Researcher: The target is a winged helix DNA-binding protein from Halobacteria: MGKIEEDASFVVRSRHRVRVLNVLSERNAIPAGIKNETGQEYSRITEALSSLEERGLVRLLVDEDTKRGRLYGVTDRGEDVYEYLRENGMM

The starting binder is a nanobody: QVQLQESGGGLVQPGGSLRLSCAASGFTFSKSEMYWVRQAPEKGLEWVSTITGRRGEAYYKDSVKGRFTVSRDNAKNTLYLQMNSLKPEDAAQYYCAKDKGYGSSGNPFSSSNIYRGQGTQVTVSS

Predicted starting complex, target first:
């Protein structure tokens, strides 16, 4: 199993990771914005963001000290994984 | 292999302008978020600006908003930073940067988590 396939499998094992990745693939967002879009509990969103970030699929886009808050976006690898999931009907 | 090369630095008076450029290769530039970071003498790396690849959205450190503009030319694989109304506090070595990806959690703007070039020096006379 290749690296992108392993990352894709990691994402789809959690509904929360799927929904977070889907939101961030369409727009960058802070956790509150993800909650507003998905209706997921905040703790589930922060857990999903942490696990996706550890895998290198999402990343903070701004320094934590900005007034904007913790703005997340999808990385190069995250975009590749998202495209893989879409192309293979897994999302 | 990720390669980044900054240029366009120089000496300017307070209130002056400079335009930095960054030539990029070794990755899909058009789909990559890109950063500008800077380092003043005896200081750590400081995040300055981010531009996303997918939508080209720009974000700035609070102290440079309204004075700096990041942009990209995806056809030329080139990142730019237009710096206006320069202040002595802006003097630094400027780097364009790309995060290393997998396994690089934590502060994405630290030296251990980014690829960067040799940098280009911006000096603002007092």
């Amino acid at each position: 199993m290749g690296k992108i396939e392993e990352d894709a499998s990691f994402v789809v094992r959690s509904r929360h990771r799927v929904r977070v990745l889907n939101v961030l693939s369409e727009r960058n967002a802070i956790p509150a914005g993800i909650k507003n879009e998905t209706g997921q509990e905040y703790s589930r969103i922060t857990e999903a963001l942490s696990s996706l970030e550890e895998r290198g699929l999402v990343r903070l886009l701004v320094d934590e000290d900005t007034k904007r808050g913790r703005l997340y976006g999808v990385t190069d690898r995250g975009e590749d994984v998202y495209e893989y999931l879409r192309e293979n009907g897994m999302m | 292999q990720v390669q980044l090369q900054e240029s366009g630095g120089g000496l300017v008076q307070p209130g002056g302008s400079l335009r930095l450029s960054c030539a990029a290769s070794g990755f899909t530039f058009s789909k990559s978020e890109m950063y500008w970071v800077r380092q003043a003498p005896e200081k750590g790396l400081e995040w300055v600006s981010t531009i996303t690849g997918r939508r080209g959205e720009a974000y700035y450190k609070d102290s440079v908003k309204g004075r700096f503009t990041v942009s990209r030319d995806n056809a030329k694989n080139t990142l730019y930073l237009q710096m206006n109304s320069l202040k002595p506090e802006d003097a630094a070595q400027y780097y364009c940067a790309k995060d290393k990806g997998y396994g690089s959690s934590g502060n994405p703007f630290s030296s251990s988590n980014i690829y960067r070039g040799q940098g280009t020096q911006v000096t603002v006379s007092s």

Where do they meet?

Modeller: Every structure and binding outcome here is computed, with none measured. Numbering is sequential along each chain, without an antibody scheme. The site centres on a target strand and loop, R59 to D63. Binder W47, T50, Y59, P108 and F109 gather around its hydrophobic L60, L61 and V62, and binder D99 forms a salt bridge with target R59. Around them, the binder hydrogen-bonds to target E26, N28, E54 and D76.

Researcher: With the starting design as the parent sequence, what does E57R in CDR2 do?

Modeller: It is predicted to bind far worse. Binder E57 hydrogen-bonds to target N28, whereas the variant has no reliable placement. Arginine is longer, reverses the charge and cannot accept that bond, any of which could matter.

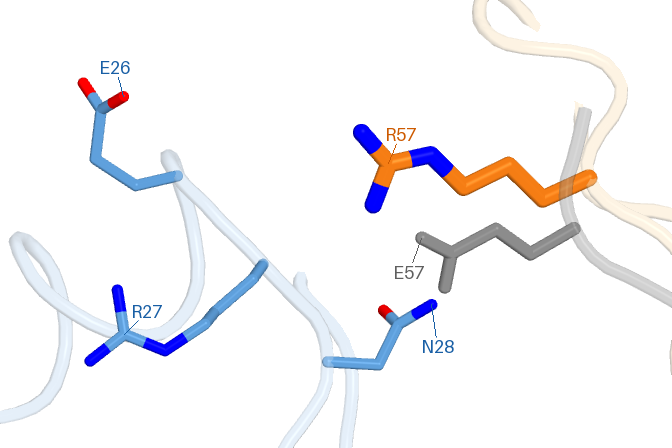
E57R is shown with target E26, R27 and N28, with the old side chain gray, the new one orange and target residues blue. Dashes in these pictures mark polar contacts in a single prediction; the description keeps to bonds found in a majority of the models.

Researcher: What about F109Y in CDR3?

Modeller: That swap is predicted to destabilize the complex severely. The phenylalanine rests against target V62 and D63, and with tyrosine the docking becomes uncertain. There may be no room or partner for the added hydroxyl.

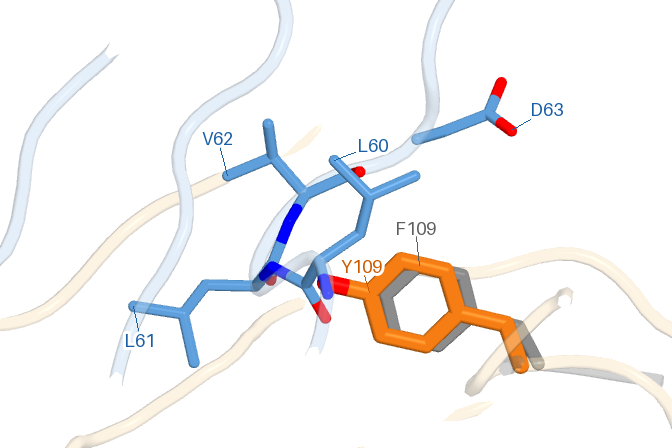
F109Y is overlaid on the parent's pose beside target L60, L61, V62 and D63.

Researcher: And S32H in CDR1 together with Y59E in CDR2?

Modeller: The pair is predicted to bind much worse. In the parent sequence, S32 hydrogen-bonds to target D76, and Y59 lies against target V62, R68 and L71. The variant finds no convincing fit. A carboxylate could suit that largely hydrophobic patch poorly, but the two swaps cannot be judged separately.

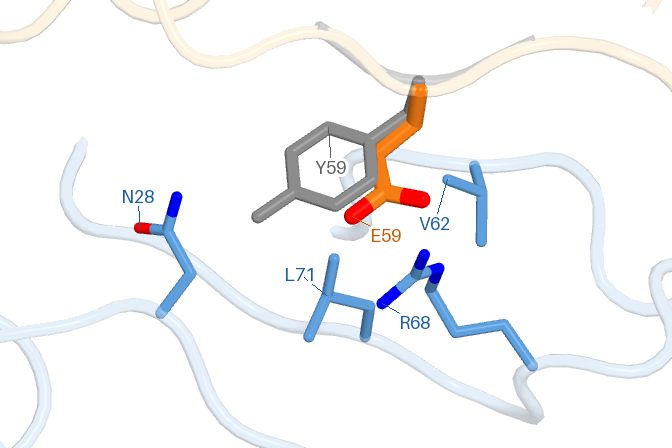
Y59E is overlaid on the parent's pose with target N28, V62, R68 and L71.

Researcher: How does F109V fare?

Modeller: Far worse binding is predicted, with no dependable pose. A short, branched valine probably cannot cover target V62 and D63 as the ring does.

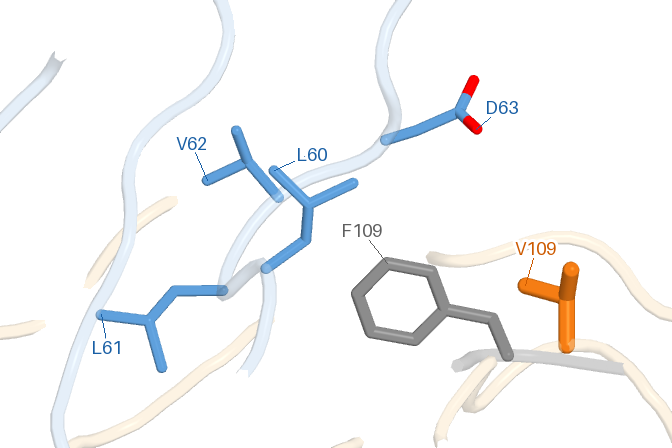
F109V is superimposed on the parent's pose near target L60, L61, V62 and D63.

Researcher: What happens with P108V in CDR3?

Modeller: Predicted binding is about the same, so the parent sequence stays. Proline sits against target L60, while valine only grazes L60 and E53. The proline ring itself seems dispensable.

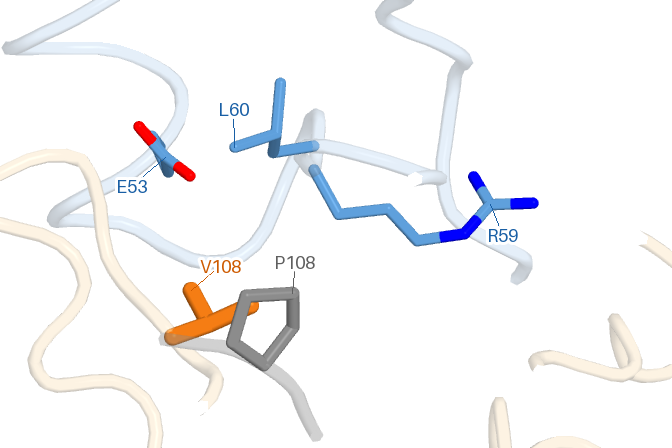
P108V appears with target E53, R59 and L60.

Researcher: And R55W in the binder's CDR2?

Modeller: It is predicted to leave stability essentially unchanged, and is not kept. Arginine hydrogen-bonds to target N28 and the E26 backbone, and leans on R27. Tryptophan lies against E26 and R27, so its broad surface may make up for the lost bonds.

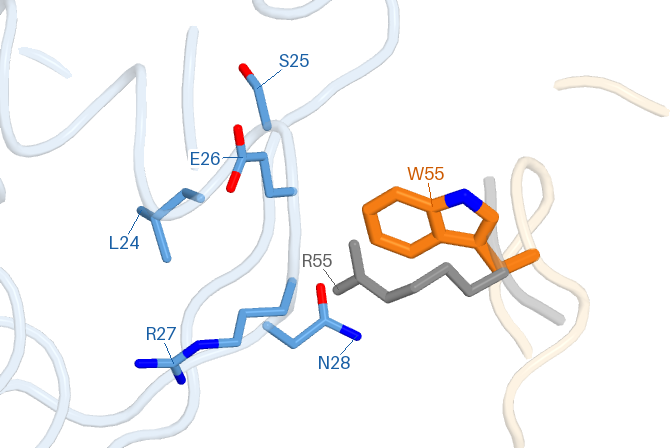
Binder R55W appears with target L24, S25, E26, R27 and N28.

Researcher: What does F109M do?

Modeller: This variant is predicted to bind far worse and cannot be placed with confidence. Methionine is hydrophobic but flexible, which suggests that the contact with target V62 and D63 depends on phenylalanine's shape.

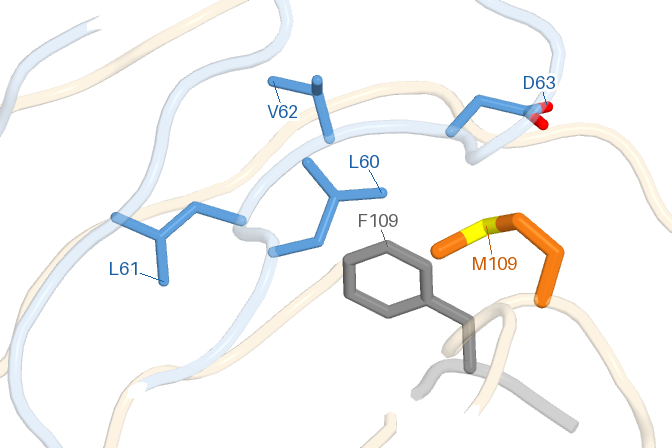
F109M is shown beside target L60, L61, V62 and D63.

Researcher: Suppose T50I and Y59M are combined in CDR2.

Modeller: Together they are predicted to destabilize the complex greatly, leaving no trustworthy pose. Binder T50 touches target L61 and hydrogen-bonds to its backbone, a bond isoleucine's side chain cannot make. Methionine removes the ring that meets target V62, R68 and L71. Either loss could contribute.

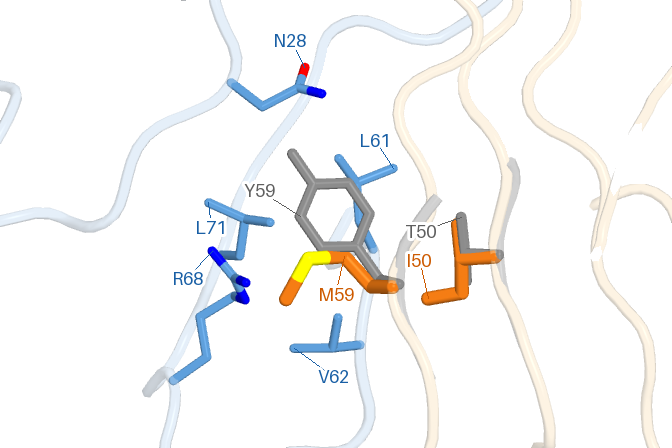
T50I and Y59M are overlaid on the parent's pose with target N28, L61, V62, R68 and L71.

Researcher: And Y59M alone?

Modeller: It is predicted to bind worse, though the drop is smaller than for the pair. Its placement is again uncertain. Methionine apparently replaces the ring's packing poorly, and the comparison implies that T50I adds harm of its own.

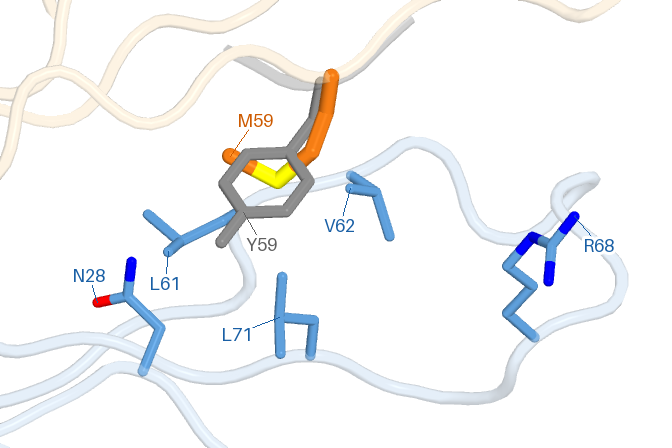
Y59M is shown with target N28, L61, V62, R68 and L71.

Researcher: What about D99W in CDR3?

Modeller: The variant is predicted to bind about as well, so aspartate stays. The salt bridge to target R59 gives way to tryptophan lying against target G56, R59 and T75, plausibly an even exchange of charge pairing for packing.

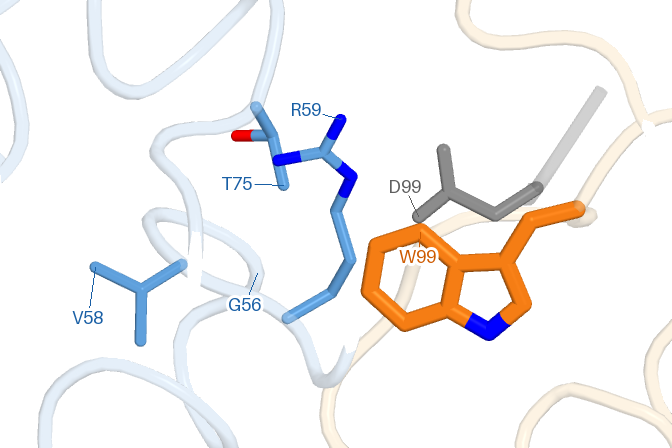
D99W appears with target G56, V58, R59 and T75.

Researcher: How do K31H in CDR1 and G56N in CDR2 do together?

Modeller: They are predicted to stabilize the complex greatly, and both enter the parent sequence. Lysine only brushes target D76, whereas histidine settles against it. Binder position 56 has no persistent contact before or after, but nearby binder R54 gains packing and backbone hydrogen bonds with D76. Histidine may seat the binder better, or asparagine may restrain CDR2, but neither swap is isolated.

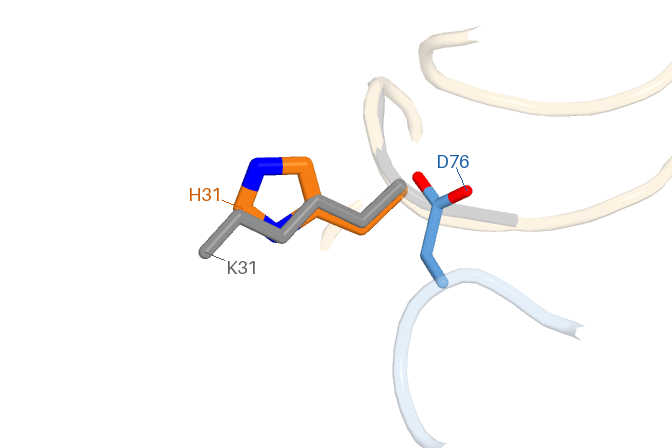
K31H is shown with target D76, with the old binder laid onto the new pose.

Researcher: On that parent sequence, what do Y102F and S104T in CDR3 do?

Modeller: Predicted binding hardly moves, and neither is kept. Either ring at 102 rests on target R55. Serine skims target E54, and threonine skims E53, E54 and R59. Elsewhere, binder R54 gains a salt bridge to target E79 while binder R55 loses a hydrogen bond to the target S25 backbone, changes that may offset each other.

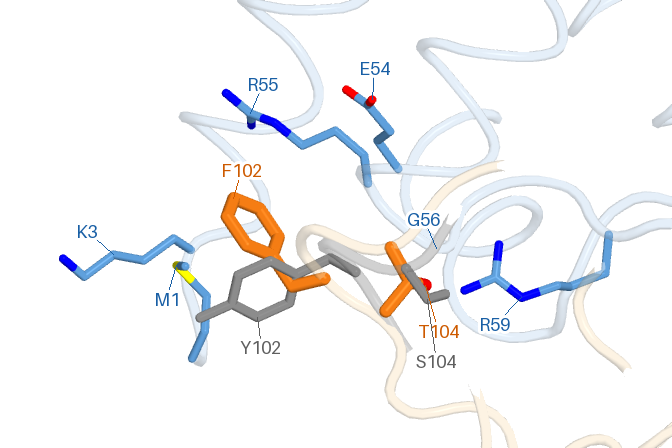
Y102F and S104T appear with target M1, K3, E54, R55, G56 and R59.

Researcher: And Y59L with F109L?

Modeller: Much worse binding is predicted, and no clear pose emerges. Binder Y59 now hydrogen-bonds to target N28 and contacts L61, V62, R68 and L71, while F109 covers target L60, V62 and D63. Leucines presumably cannot reproduce those flat surfaces, though each swap's share is unknown.

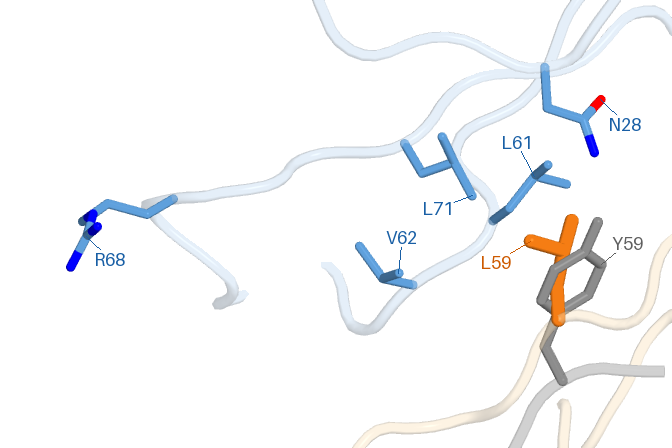
Y59L is shown with target N28, L61, V62, R68 and L71.

Researcher: What does S32Y do in CDR1?

Modeller: It is predicted to destabilize the complex sharply. In the current parent sequence, serine has no lasting target contact, and tyrosine only just reaches target D76. These contacts don't explain the loss.

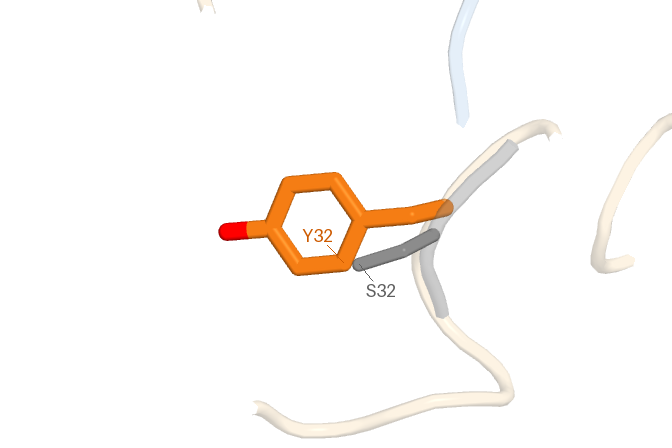
S32Y is shown with no target residue close enough to draw.

Researcher: And Y35E, also in CDR1?

Modeller: That variant is predicted to bind far worse, with its docking unresolved. Tyrosine makes only glancing contact with target R59, so it may matter more for supporting the binder's own loops, a role a charged glutamate might fill poorly.

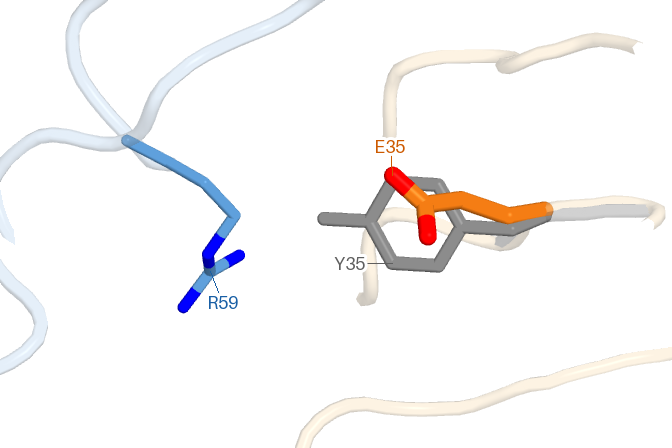
Y35E is overlaid on the parent's pose beside target R59.

Researcher: How does Y59F fare?

Modeller: It is predicted to bind better and joins the parent sequence. The hydrogen bond to target N28 and the contact with R68 go, while the ring stays on target L61, V62 and L71. Given the methionine result, this patch seems to favor an aromatic ring, preferably without a polar hydroxyl.

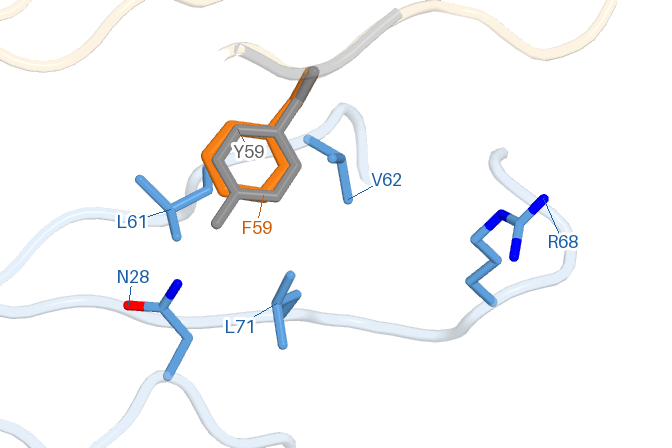
Y59F appears with target N28, L61, V62, R68 and L71.

Researcher: What about E33I in CDR1?

Modeller: This swap is predicted to stabilize the complex and is carried forward. Glutamate touches target T75 and hydrogen-bonds to the D76 backbone, but puts its negative charge near that aspartate. Isoleucine instead leans on target R59, and binder R54 gains a salt bridge to target E79. Relief of charge repulsion is a likely contributor.

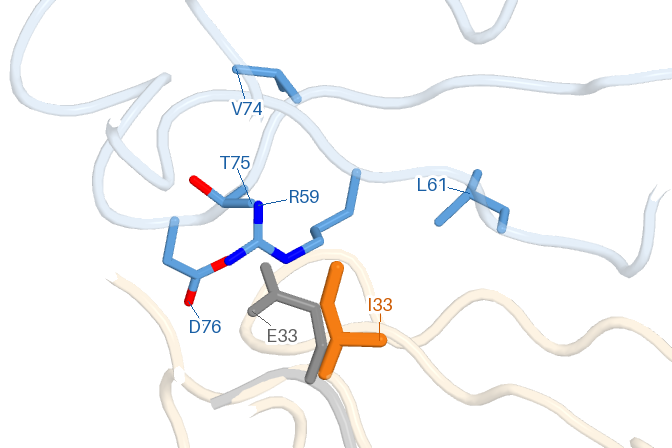
E33I is shown with target R59, L61, V74, T75 and D76.

Researcher: What happens with G53D in CDR2?

Modeller: Predicted binding is far worse. Glycine lightly touches target D76, and aspartate holds no steady contact. Binder R54 loses a hydrogen bond to the D76 backbone, and binder Y102 comes away from target R55. An acid near this acidic surface may push the binder out of position.

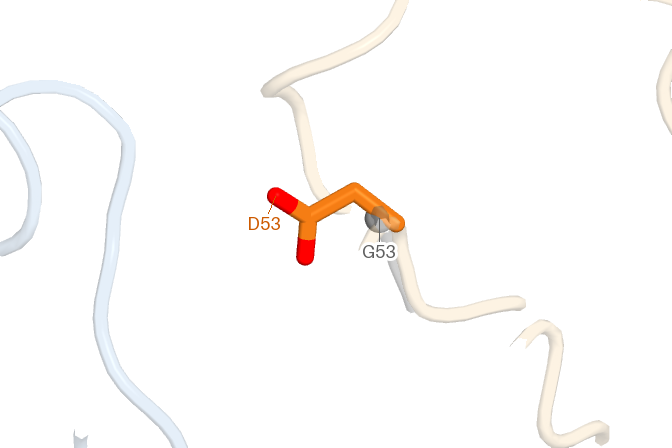
G53D is shown with the old binder laid onto the new pose and no target residue near enough to draw.

Researcher: And G53Y?

Modeller: It is predicted to destabilize the complex greatly. Tyrosine presses against target T75 and D76 and hydrogen-bonds to their backbones. Binder I33 and T52 gain contact with target L61, and binder R54 bonds to the target S25 backbone. However, I33 leaves target R59, and R54 loses its backbone hydrogen bonds with D76. Both replacements disturb R54, suggesting that glycine's small size or flexibility lets its neighbour sit properly.

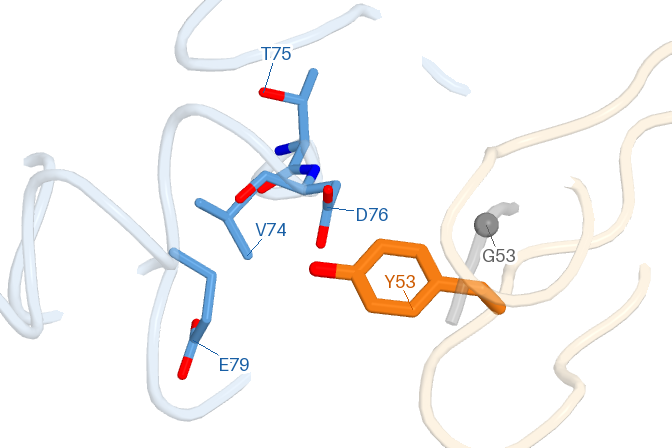
G53Y appears with target V74, T75, D76 and E79.

Researcher: Which design is best overall?

Modeller: The one carrying K31H, E33I, G56N and Y59F, which has a confidently modelled interface and is predicted to bind far better than the start: QVQLQESGGGLVQPGGSLRLSCAASGFTFSHSIMYWVRQAPEKGLEWVSTITGRRNEAFYKDSVKGRFTVSRDNAKNTLYLQMNSLKPEDAAQYYCAKDKGYGSSGNPFSSSNIYRGQGTQVTVSS

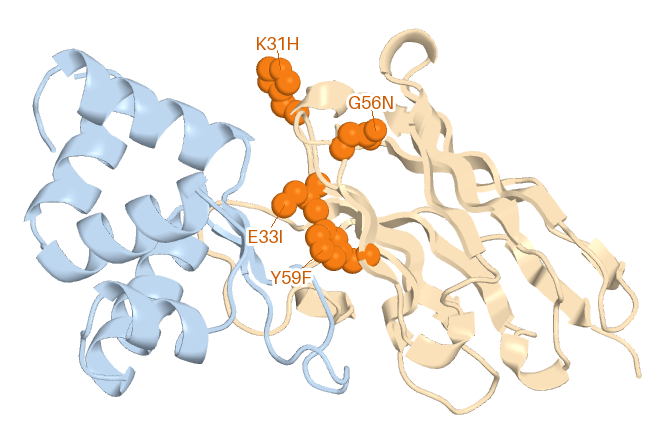
The final complex has the target in pale blue, the binder in pale orange and the side chains changed from the start as orange spheres.

Researcher: What does this target want from a binder?

Modeller: The predictions favor phenylalanines at binder positions 59 and 109, which between them cover target L60, L61, V62 and L71. Binder W47 packs alongside, while T50 and E57 supply hydrogen bonds to the target L61 backbone and N28.

At the target's acidic D76, E79 and D80, they favor binder R54 forming salt bridges, with binder R55 also reaching E79. That arrangement comes with glycine at 53, uncharged isoleucine at 33, and H31 and N56 as a pair. In CDR3, D99 pairs with target R59, Y102 hydrogen-bonds to target K3 and D7, and the G101 and G103 backbones bond to target R59 and E54. Binder positions 55, 99, 102, 104 and 108 tolerate the swaps tried, without predicted gain.

The predictions argue against losing the ring at binder 59 or 109, adding a hydroxyl at 109, or placing arginine at 57, tyrosine at 32, glutamate at 35, or an acidic or bulky side chain at 53.